The target is a DUF1122 domain-containing protein from Thermoproteaceae: MFIDIEAFAPLKAVVKRGRFKEEYNVELFLEGERLCHVKIFTGRPPYYTPWAEVFNINPVFIGTEWEEKIYCALHRLMSPGDILYVEYVDDRETFIALQKGEAPEATRLGALLRKCGFKIVKNWYHPEGGLEGGMKLQAVKV

The starting design is a 63-residue minibinder: NSYLKNKKREDLTPKEKKLLDIIEKQEKTTKELLEAADKKDEKKADEYWKQAIRLRKEKRQLF

Computed backbone of the complex, before any changes:
Amino acid sequence: MFIDIEAFAPLKAVVKRGRFKEEYNVELFLEGERLCHVKIFTGRPPYYTPWAEVFNINPVFIGTEWEEKIYCALHRLMSPGDILYVEYVDDRETFIALQKGEAPEATRLGALLRKCGFKIVKNWYHPEGGLEGGMKLQAVKV
Amino acid sequence: NSYLKNKKREDLTPKEKKLLDIIEKQEKTTKELLEAADKKDEKKADEYWKQAIRLRKEKRQLF
């Protein structure tokens, strides 16, 4: 995976290197307003597959075209087999659907990720937090 | 959640007791949110959703 901030245009990206040389922290903005944080791991062959995680999503942007632009931009940066995690803690519609037992791929968020070319793999539901983390969908680029 | 719920309350640390209380409130709030959504009671659904968000923030402050 290669970090190309132009993939997020017209969103502004502020990129900072993470703890490891393969880690990047990207804050995304629309006209000065924060949208989300994206943590990106570019991979460490042969053992570690590239992944990205979207979190701290500003609820104002949930369900807007800007949310879609973020996921579709990440899809363009990824290769087949790369993993995407998306936090749904502030997404009321997706949260309710999952709590009612709807399939992750059929939820609002799942459908949006599939529209951007991802396959939904798993719902991580740990409202207490923990090692496997919070409340997020796991997807893969196919 | 099962770990804390299966442990006797006297065996919990103060932090564990507070965490268990928040988790129980989260479960009740989620049930109330689902009921309000099923009844299409948007005012109650919004109130319970805001409460769910507050409880998640409160839990984060324990760590």
């Amino acid at each position: 995976m290669f970090i190309d901030i132009e993939a997020f245009a017209p969103l502004k990206a502020v990129v900072k290197r993470g703890r490891f040389k393969e880690e990047y922290n990207v804050e995304l903005f629309l006209e000065g307003e924060r949208l989300c944080h994206v943590k990106i791991f570019t991979g460490r062959p042969p053992y570690y597959t590239p992944w990205a995680e979207v979190f701290n999503i500003n609820p104002v942007f949930i369900g807007t075209e800007w949310e879609e632009k973020i996921y579709c931009a990440l899809h363009r940066l990824m290769s087949p087999g790369d993993i995407l995690y998306v936090e749904y803690v502030d997404d009321r519609e997706t949260f309710i659907a999952l709590q009612k037992g709807e399939a992750p791929e059929a939820t609002r968020l799942g459908a949006l990720l599939r529209k951007c070319g991802f396959k939904i793999v798993k719902n991580w539901y740990h409202p207490e937090g923990g090692l496997e983390g919070g409340m997020k969908l796991q997807a893969v680029k196919v | 959640n099962s770990y804390l719920k299966n442990k006797k309350r006297e065996d919990l640390t103060p932090k564990e007791k507070k965490l268990l209380d928040i988790i129980e409130k989260q479960e009740k709030t989620t049930k109330e949110l689902l009921e309000a959504a099923d009844k299409k009671d948007e005012k109650k659904a919004d109130e319970y959703w805001k409460q769910a968000i507050r409880l998640r923030k409160e839990k984060r402050q324990l760590f």

The site combined a helical stretch of the target, bearing Arg92, Phe95, Ile96, Gln99 and Lys100, with loops around Asp90 and Glu128. The binder lay against it with two helices. Below, mutations are always in the binder, and residues numbered above 63 are the target's. All structures and binding effects were computed, and none was measured. The starting design was the first baseline.

## Trial 1: Ala37Gly and Asp38Glu

Ala37 rested against Ile96, and Asp38 formed a salt bridge with Lys100. Together, Ala37Gly and Asp38Glu were expected to reduce affinity sharply. No reliable binding pose emerged. Glycine removes a methyl group and destabilizes helices, a plausible cause, though the longer acid may also have contributed.

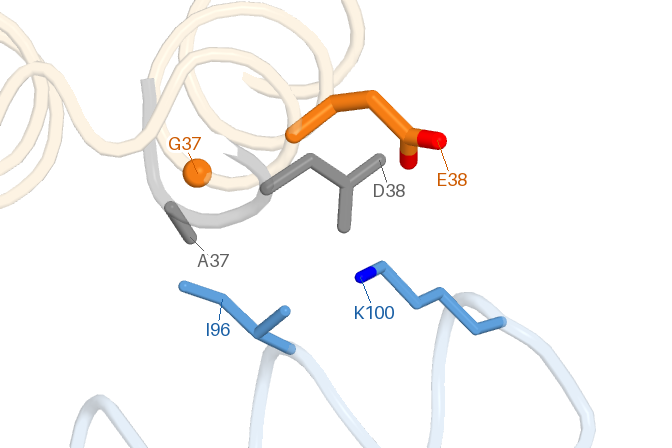
Ala37Gly and Asp38Glu near Ile96 and Lys100, with old side chains gray, new ones orange and target residues blue. Each close-up shows one of several predicted models, with close polar atoms joined by dashes; some don't hold up in repeat predictions, and the text doesn't count them.

## Trial 2: Glu42Ala and Arg56Leu

Glu42 paired with Arg92, while Arg56 hydrogen-bonded to the Val89 backbone and touched Met135. The variant with Glu42Ala and Arg56Leu was a far poorer predicted binder. It could not be placed with confidence, perhaps because neither new side chain can make those polar interactions.

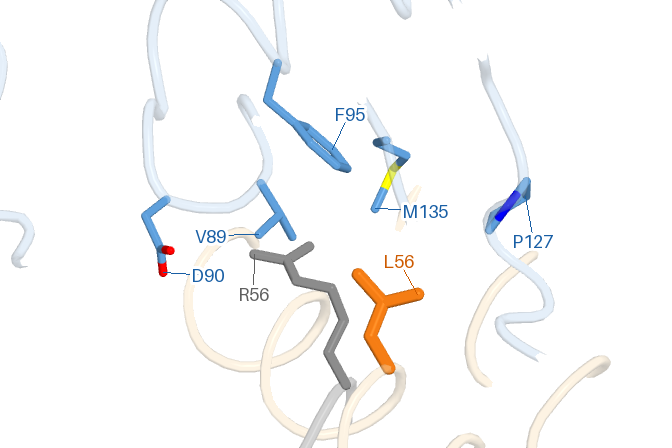
Arg56Leu with Val89, Asp90, Phe95, Pro127 and Met135.

## Trial 3: Ala52Tyr and Lys59Gln

Ala52Tyr changed a residue with no steady target contact, and Lys59Gln one that hydrogen-bonded to the Pro127 backbone and leaned on Glu128. The pair came out ahead in the prediction and became the baseline. Tyr52 packed against Phe95, while Gln59 only grazed the loop around Pro127. Added aromatic packing is the likelier explanation, but the mutations were not separated.

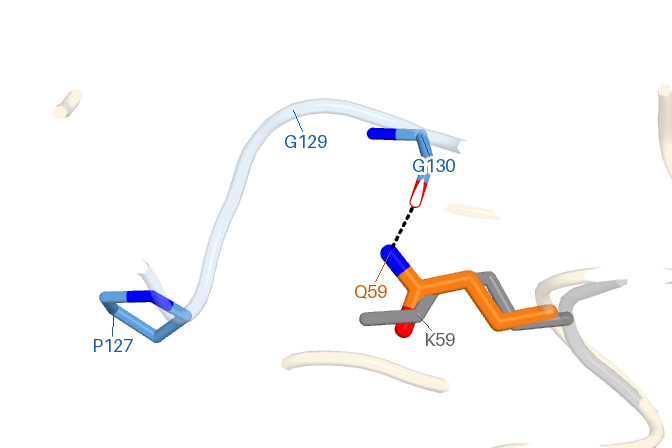
Lys59Gln near Pro127, Gly129 and Gly130, with the old binder overlaid on the new pose.

## Trial 4: Asn1Gly and Ser2Ile

Asn1Gly and Ser2Ile altered two terminal residues that just brushed Glu128. Predicted affinity was essentially unchanged, and the baseline stayed. Both new residues hydrogen-bonded to Glu128 through their backbones, which may count for little at a flexible chain end.

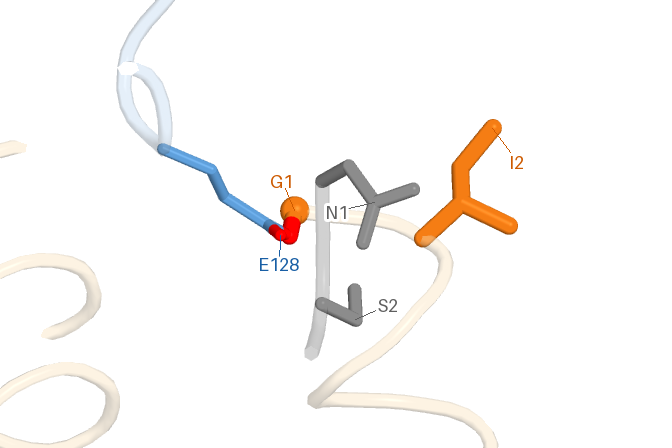
Asn1Gly and Ser2Ile beside Glu128.

## Trial 5: Asp38Asn and Glu42Arg

Asp38Asn and Glu42Arg replaced the acids that paired with Lys100 and Arg92. This variant was expected to be a much weaker binder. Asn38 kept a hydrogen bond to Lys100, but Arg42 found no steady partner. New salt bridges elsewhere, including binder Asp46 to Arg92, did not compensate, suggesting that this basic patch prefers the original acids.

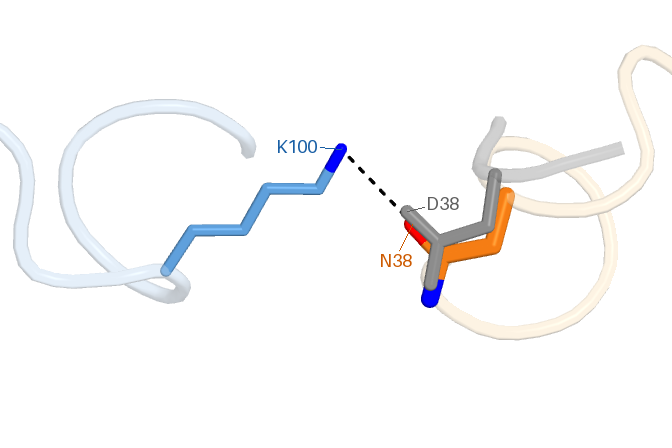
Asp38Asn beside Lys100.

## Trial 6: Trp49Gln and Tyr52Asp

Trp49 lay across Asp90, Asp91, Arg92 and Phe95, and Tyr52 also touched Phe95. With Trp49Gln and Tyr52Asp, the design ranked far worse. Its pose was uncertain, probably because smaller polar groups cannot replace two rings covering a hydrophobic surface.

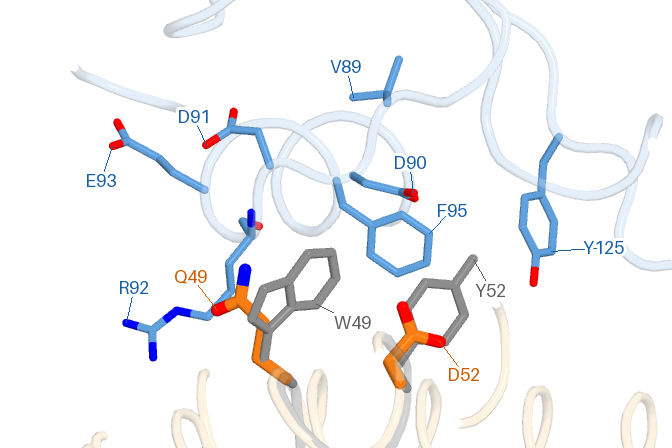
Trp49Gln and Tyr52Asp, overlaid on the earlier design's pose, near Asp90, Arg92 and Phe95.

## Trial 7: Leu34Glu and Arg56Ile

Leu34 contacted Ile96 and Gln99, and Arg56 now hydrogen-bonded to the Gly133 backbone. Leu34Glu with Arg56Ile fell far behind in the prediction. Glu34 touched Lys100 instead, and Ile56 sat against Tyr88 and Gly133. Losing hydrophobic cover over Ile96 may have hurt, though either mutation could be responsible.

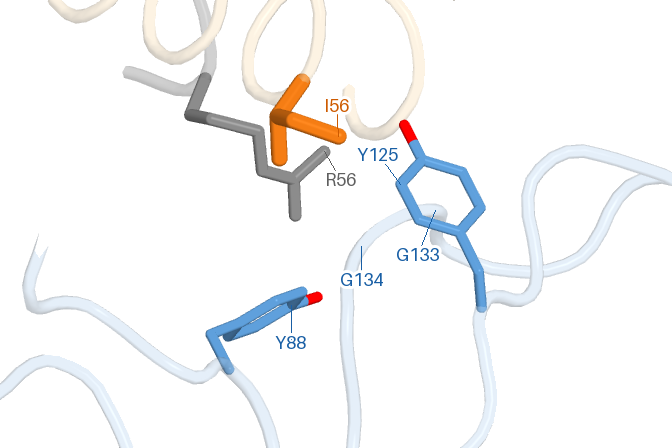
Arg56Ile with Tyr88, Tyr125, Gly133 and Gly134.

## Trial 8: Leu33Ile and Phe63Met

Leu33Ile changed a residue touching Phe95 and Ile96, and Phe63Met one lying on Gly130 and Leu131. The combination was expected to reduce affinity. Ile33 reached only Ile96, Met63 shifted to Gly129, and binder Ala37 lost Ile96. Isoleucine branches closer to the backbone than leucine and may have fitted less well.

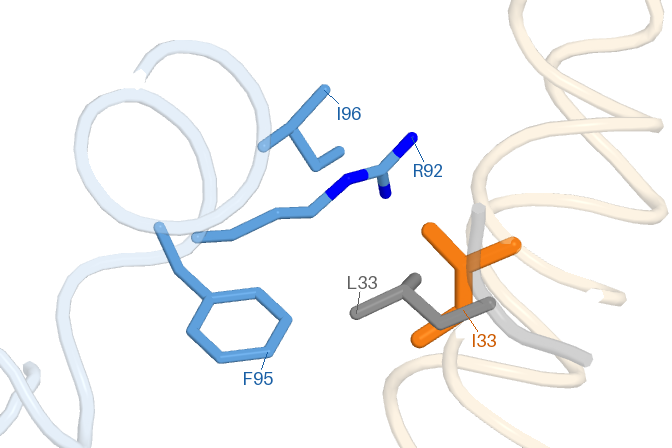
Leu33Ile with Arg92, Phe95 and Ile96.

## Trial 9: Glu42Gln and Arg60His

Glu42 paired with Arg92, and Arg60 lay against Tyr88 and Leu131. Glu42Gln plus Arg60His gave a poorer predicted binder. Gln42 held Arg92 by a hydrogen bond alone, and His60 kept only Leu131. Both the lost charge and the shorter reach could have mattered.

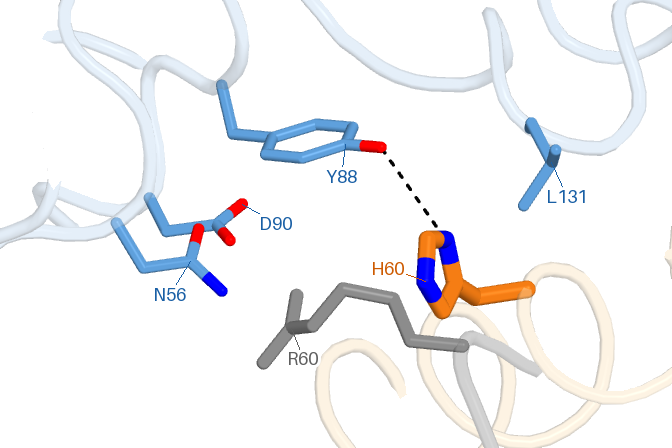
Arg60His with the target's Asn56, Tyr88, Asp90 and Leu131.

## Trial 10: Leu34Asp and Ala37Glu

Leu34Asp and Ala37Glu replaced two residues that covered Ile96, with Leu34 also touching Gln99. The variant ranked far worse, and no dependable pose was found. Burying carboxylates against an isoleucine would strip away their water while offering little in return.

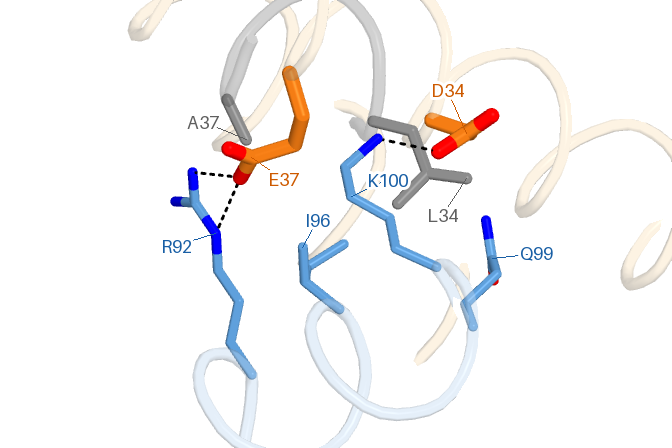
Leu34Asp and Ala37Glu with Arg92, Ile96, Gln99 and Lys100.

## Trial 11: Asn1Tyr and Ile23Phe

Asn1 skimmed Glu128, and Ile23 packed against it. Asn1Tyr and Ile23Phe were expected to reduce affinity greatly. Tyr1 made no lasting contact, while Phe23 still met Glu128. These contacts do not explain so large a drop.

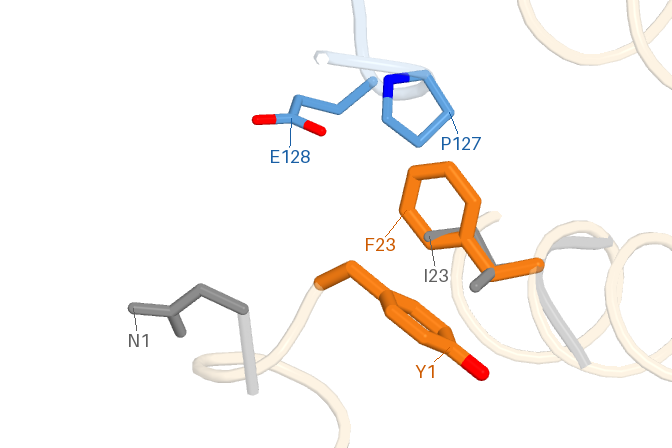
Asn1Tyr and Ile23Phe near Pro127 and Glu128, with the old binder overlaid on the new pose.

## Trial 12: Asn1Ser and Ile53Gln

Asn1Ser changed the residue skimming Glu128, and Ile53Gln one that pressed against Asp90. This design was expected to be a stronger binder and became the baseline. Ser1 and Gln53 touched those same partners only lightly. A polar neighbor may suit the charged Asp90 better, but the contacts offer no clear explanation.

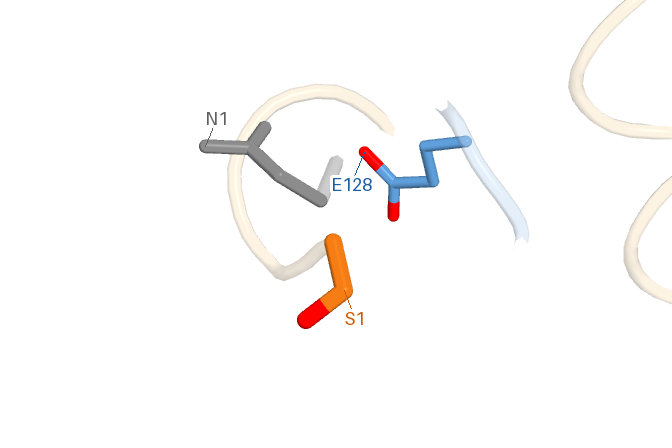
Asn1Ser beside Glu128.

## Trial 13: Ala37Ile

Ala37Ile, made alone, enlarged a small residue resting on Ile96. The result ranked worse. Ile37 still touched Ile96 and gained no new partner. Together with the glycine and glutamate variants, this suggests a snug space suited to alanine.

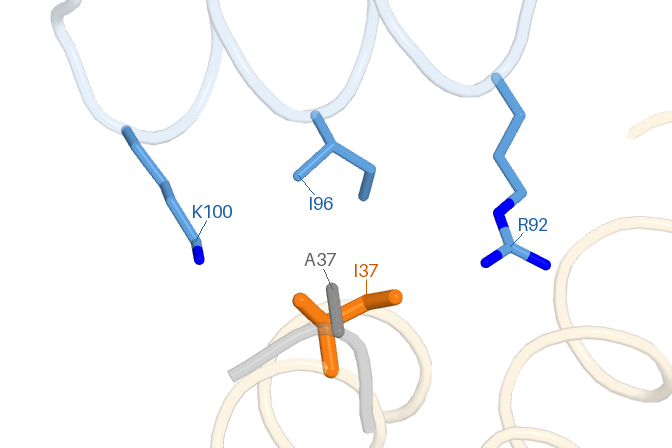
Ala37Ile with Arg92, Ile96 and Lys100.

## Trial 14: Arg56Trp

Arg56Trp replaced a side chain then hydrogen-bonding to the backbones of Gly130 and Gly133. The prediction was about level, so Arg56 stayed. Trp56 packed against Pro127 and Gly134, perhaps trading hydrogen bonds for comparable surface contact. Arginine thus seemed dispensable here, and the earlier losses with leucine and isoleucine may reflect their smaller size or the accompanying mutations.

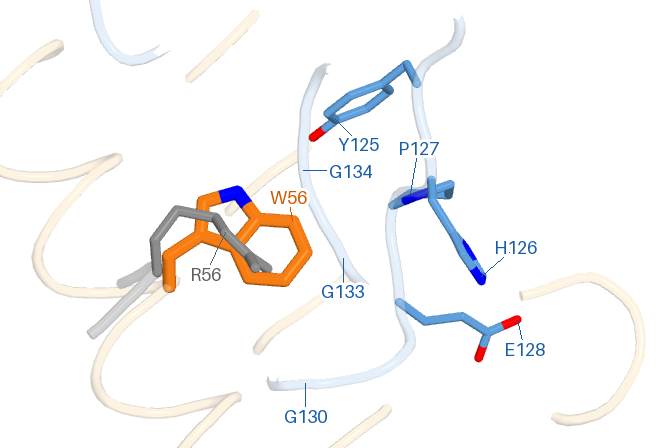
Arg56Trp with Tyr125, Pro127, Gly130, Gly133 and Gly134.

## Trial 15: Ile23His and Arg60Met

Ile23 touched Glu128, and Arg60 touched Leu131. Ile23His with Arg60Met came out far behind in the prediction. His23 hydrogen-bonded to the Pro127 backbone, binder Gln59 moved its hydrogen bond from there to Gly133, and Met60 met the target's Asn56. A ring at position 23 may disturb the fit to this loop, though neither ring was tested alone.

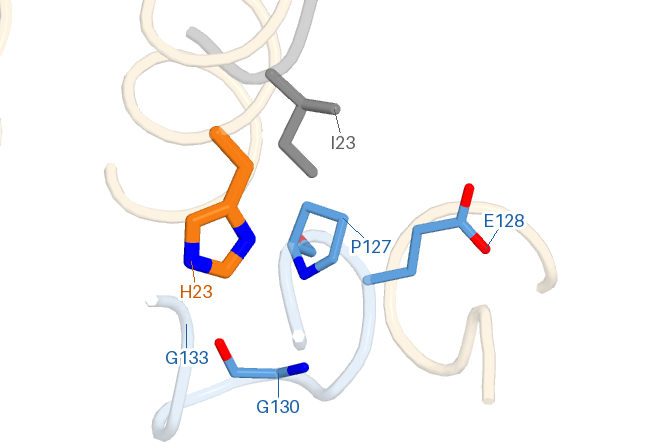
Ile23His with Pro127, Glu128, Gly130 and Gly133.

## Trial 16: Thr30Ile

Thr30 sat against Phe95 and Gln99. The single mutation Thr30Ile was expected to enhance affinity and was carried into the baseline. Ile30 kept both contacts and added Tyr125. Exchanging a hydroxyl for an ethyl group preserves the branched shape and probably suits these aromatic neighbors better.

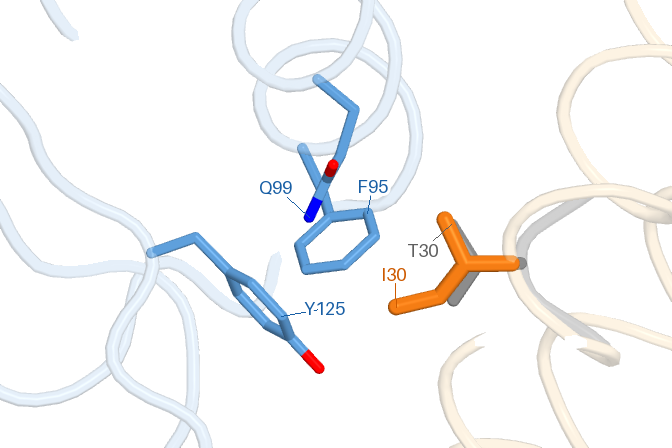
Thr30Ile with Phe95, Gln99 and Tyr125.

## Trial 17: Glu42Trp and Trp49Glu

Glu42Trp and Trp49Glu swapped the acid paired with Arg92 and the ring spanning Asp90 to Phe95. A much poorer predicted binder resulted, with no trustworthy pose. The swap removed the means for both interactions and probably put a negative charge near Asp90 and Asp91.

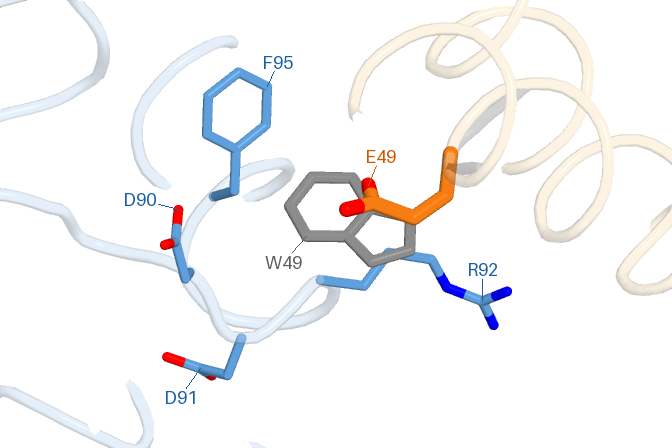
Trp49Glu, overlaid on the earlier design's pose, with Asp90, Asp91, Arg92 and Phe95.

## Trial 18: Ile30Met and Glu42Gln

Ile30 contacted Phe95, Gln99 and Tyr125, and Glu42 paired with Arg92. Combining Ile30Met and Glu42Gln made the design rank far worse. Met30 kept all three partners, but Gln42 again reduced the salt bridge to a hydrogen bond, and binder Arg56 lost a salt bridge to Asp90. Methionine's greater flexibility may have added to the cost.

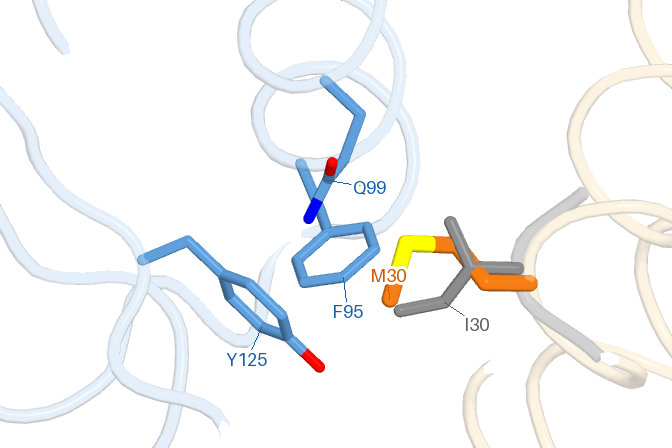
Ile30Met with Phe95, Gln99 and Tyr125.

## Trial 19: Tyr52Ala and Gln59Lys

Tyr52 lay on Phe95, while Gln59 hydrogen-bonded to the Pro127 backbone and touched Glu132. Tyr52Ala and Gln59Lys, which restored the starting residues, were expected to give a weaker binder. Lys59 kept the hydrogen bond, but Ala52 had no steady contact and binder Ile30 lost Tyr125. This again pointed to the tyrosine's packing, without isolating it.

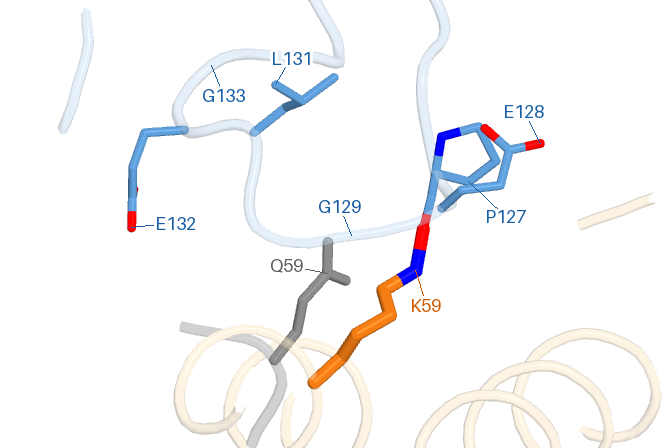
Gln59Lys with Pro127, Glu128, Gly129, Leu131, Glu132 and Gly133.

## The final design

The best design came from trial 16 and carried Asn1Ser, Thr30Ile, Ala52Tyr, Ile53Gln and Lys59Gln. It was a far better predicted binder than the start, with a confidently modelled interface.

Final sequence: SSYLKNKKREDLTPKEKKLLDIIEKQEKTIKELLEAADKKDEKKADEYWKQYQRLRKEQRQLF

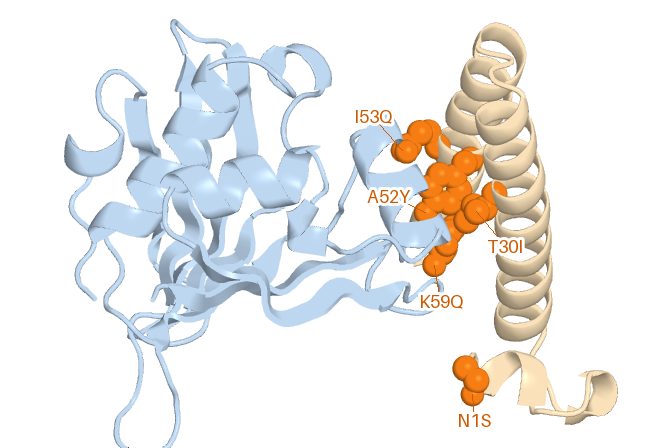
The final complex, with the target pale blue, the binder pale orange and side chains that differ from the start as orange spheres.

The predictions favored hydrophobic cover over the target's Phe95 and Ile96: Ile30 reaching to Tyr125, leucines at 33 and 34, a small alanine at 37, and aromatic rings at 49 and 52. Beside this core, they favored acids at 38 and 42, facing Lys100 and Arg92. Along the target's loops, the best design used Ile23 against Pro127 and Glu128, Gln59 at the Pro127 backbone, and arginines at 56 and 60 near Glu132, although tryptophan served about as well at 56.

The predictions disfavored acids or small polar residues in the core, extra bulk at 37, rings at 23 and any tested replacement of Glu42. Only the preferences for Ile30 over threonine and Ala37 over isoleucine, and the tolerance at 56, came from single mutations; the rest were inferred from pairs and modelled contacts.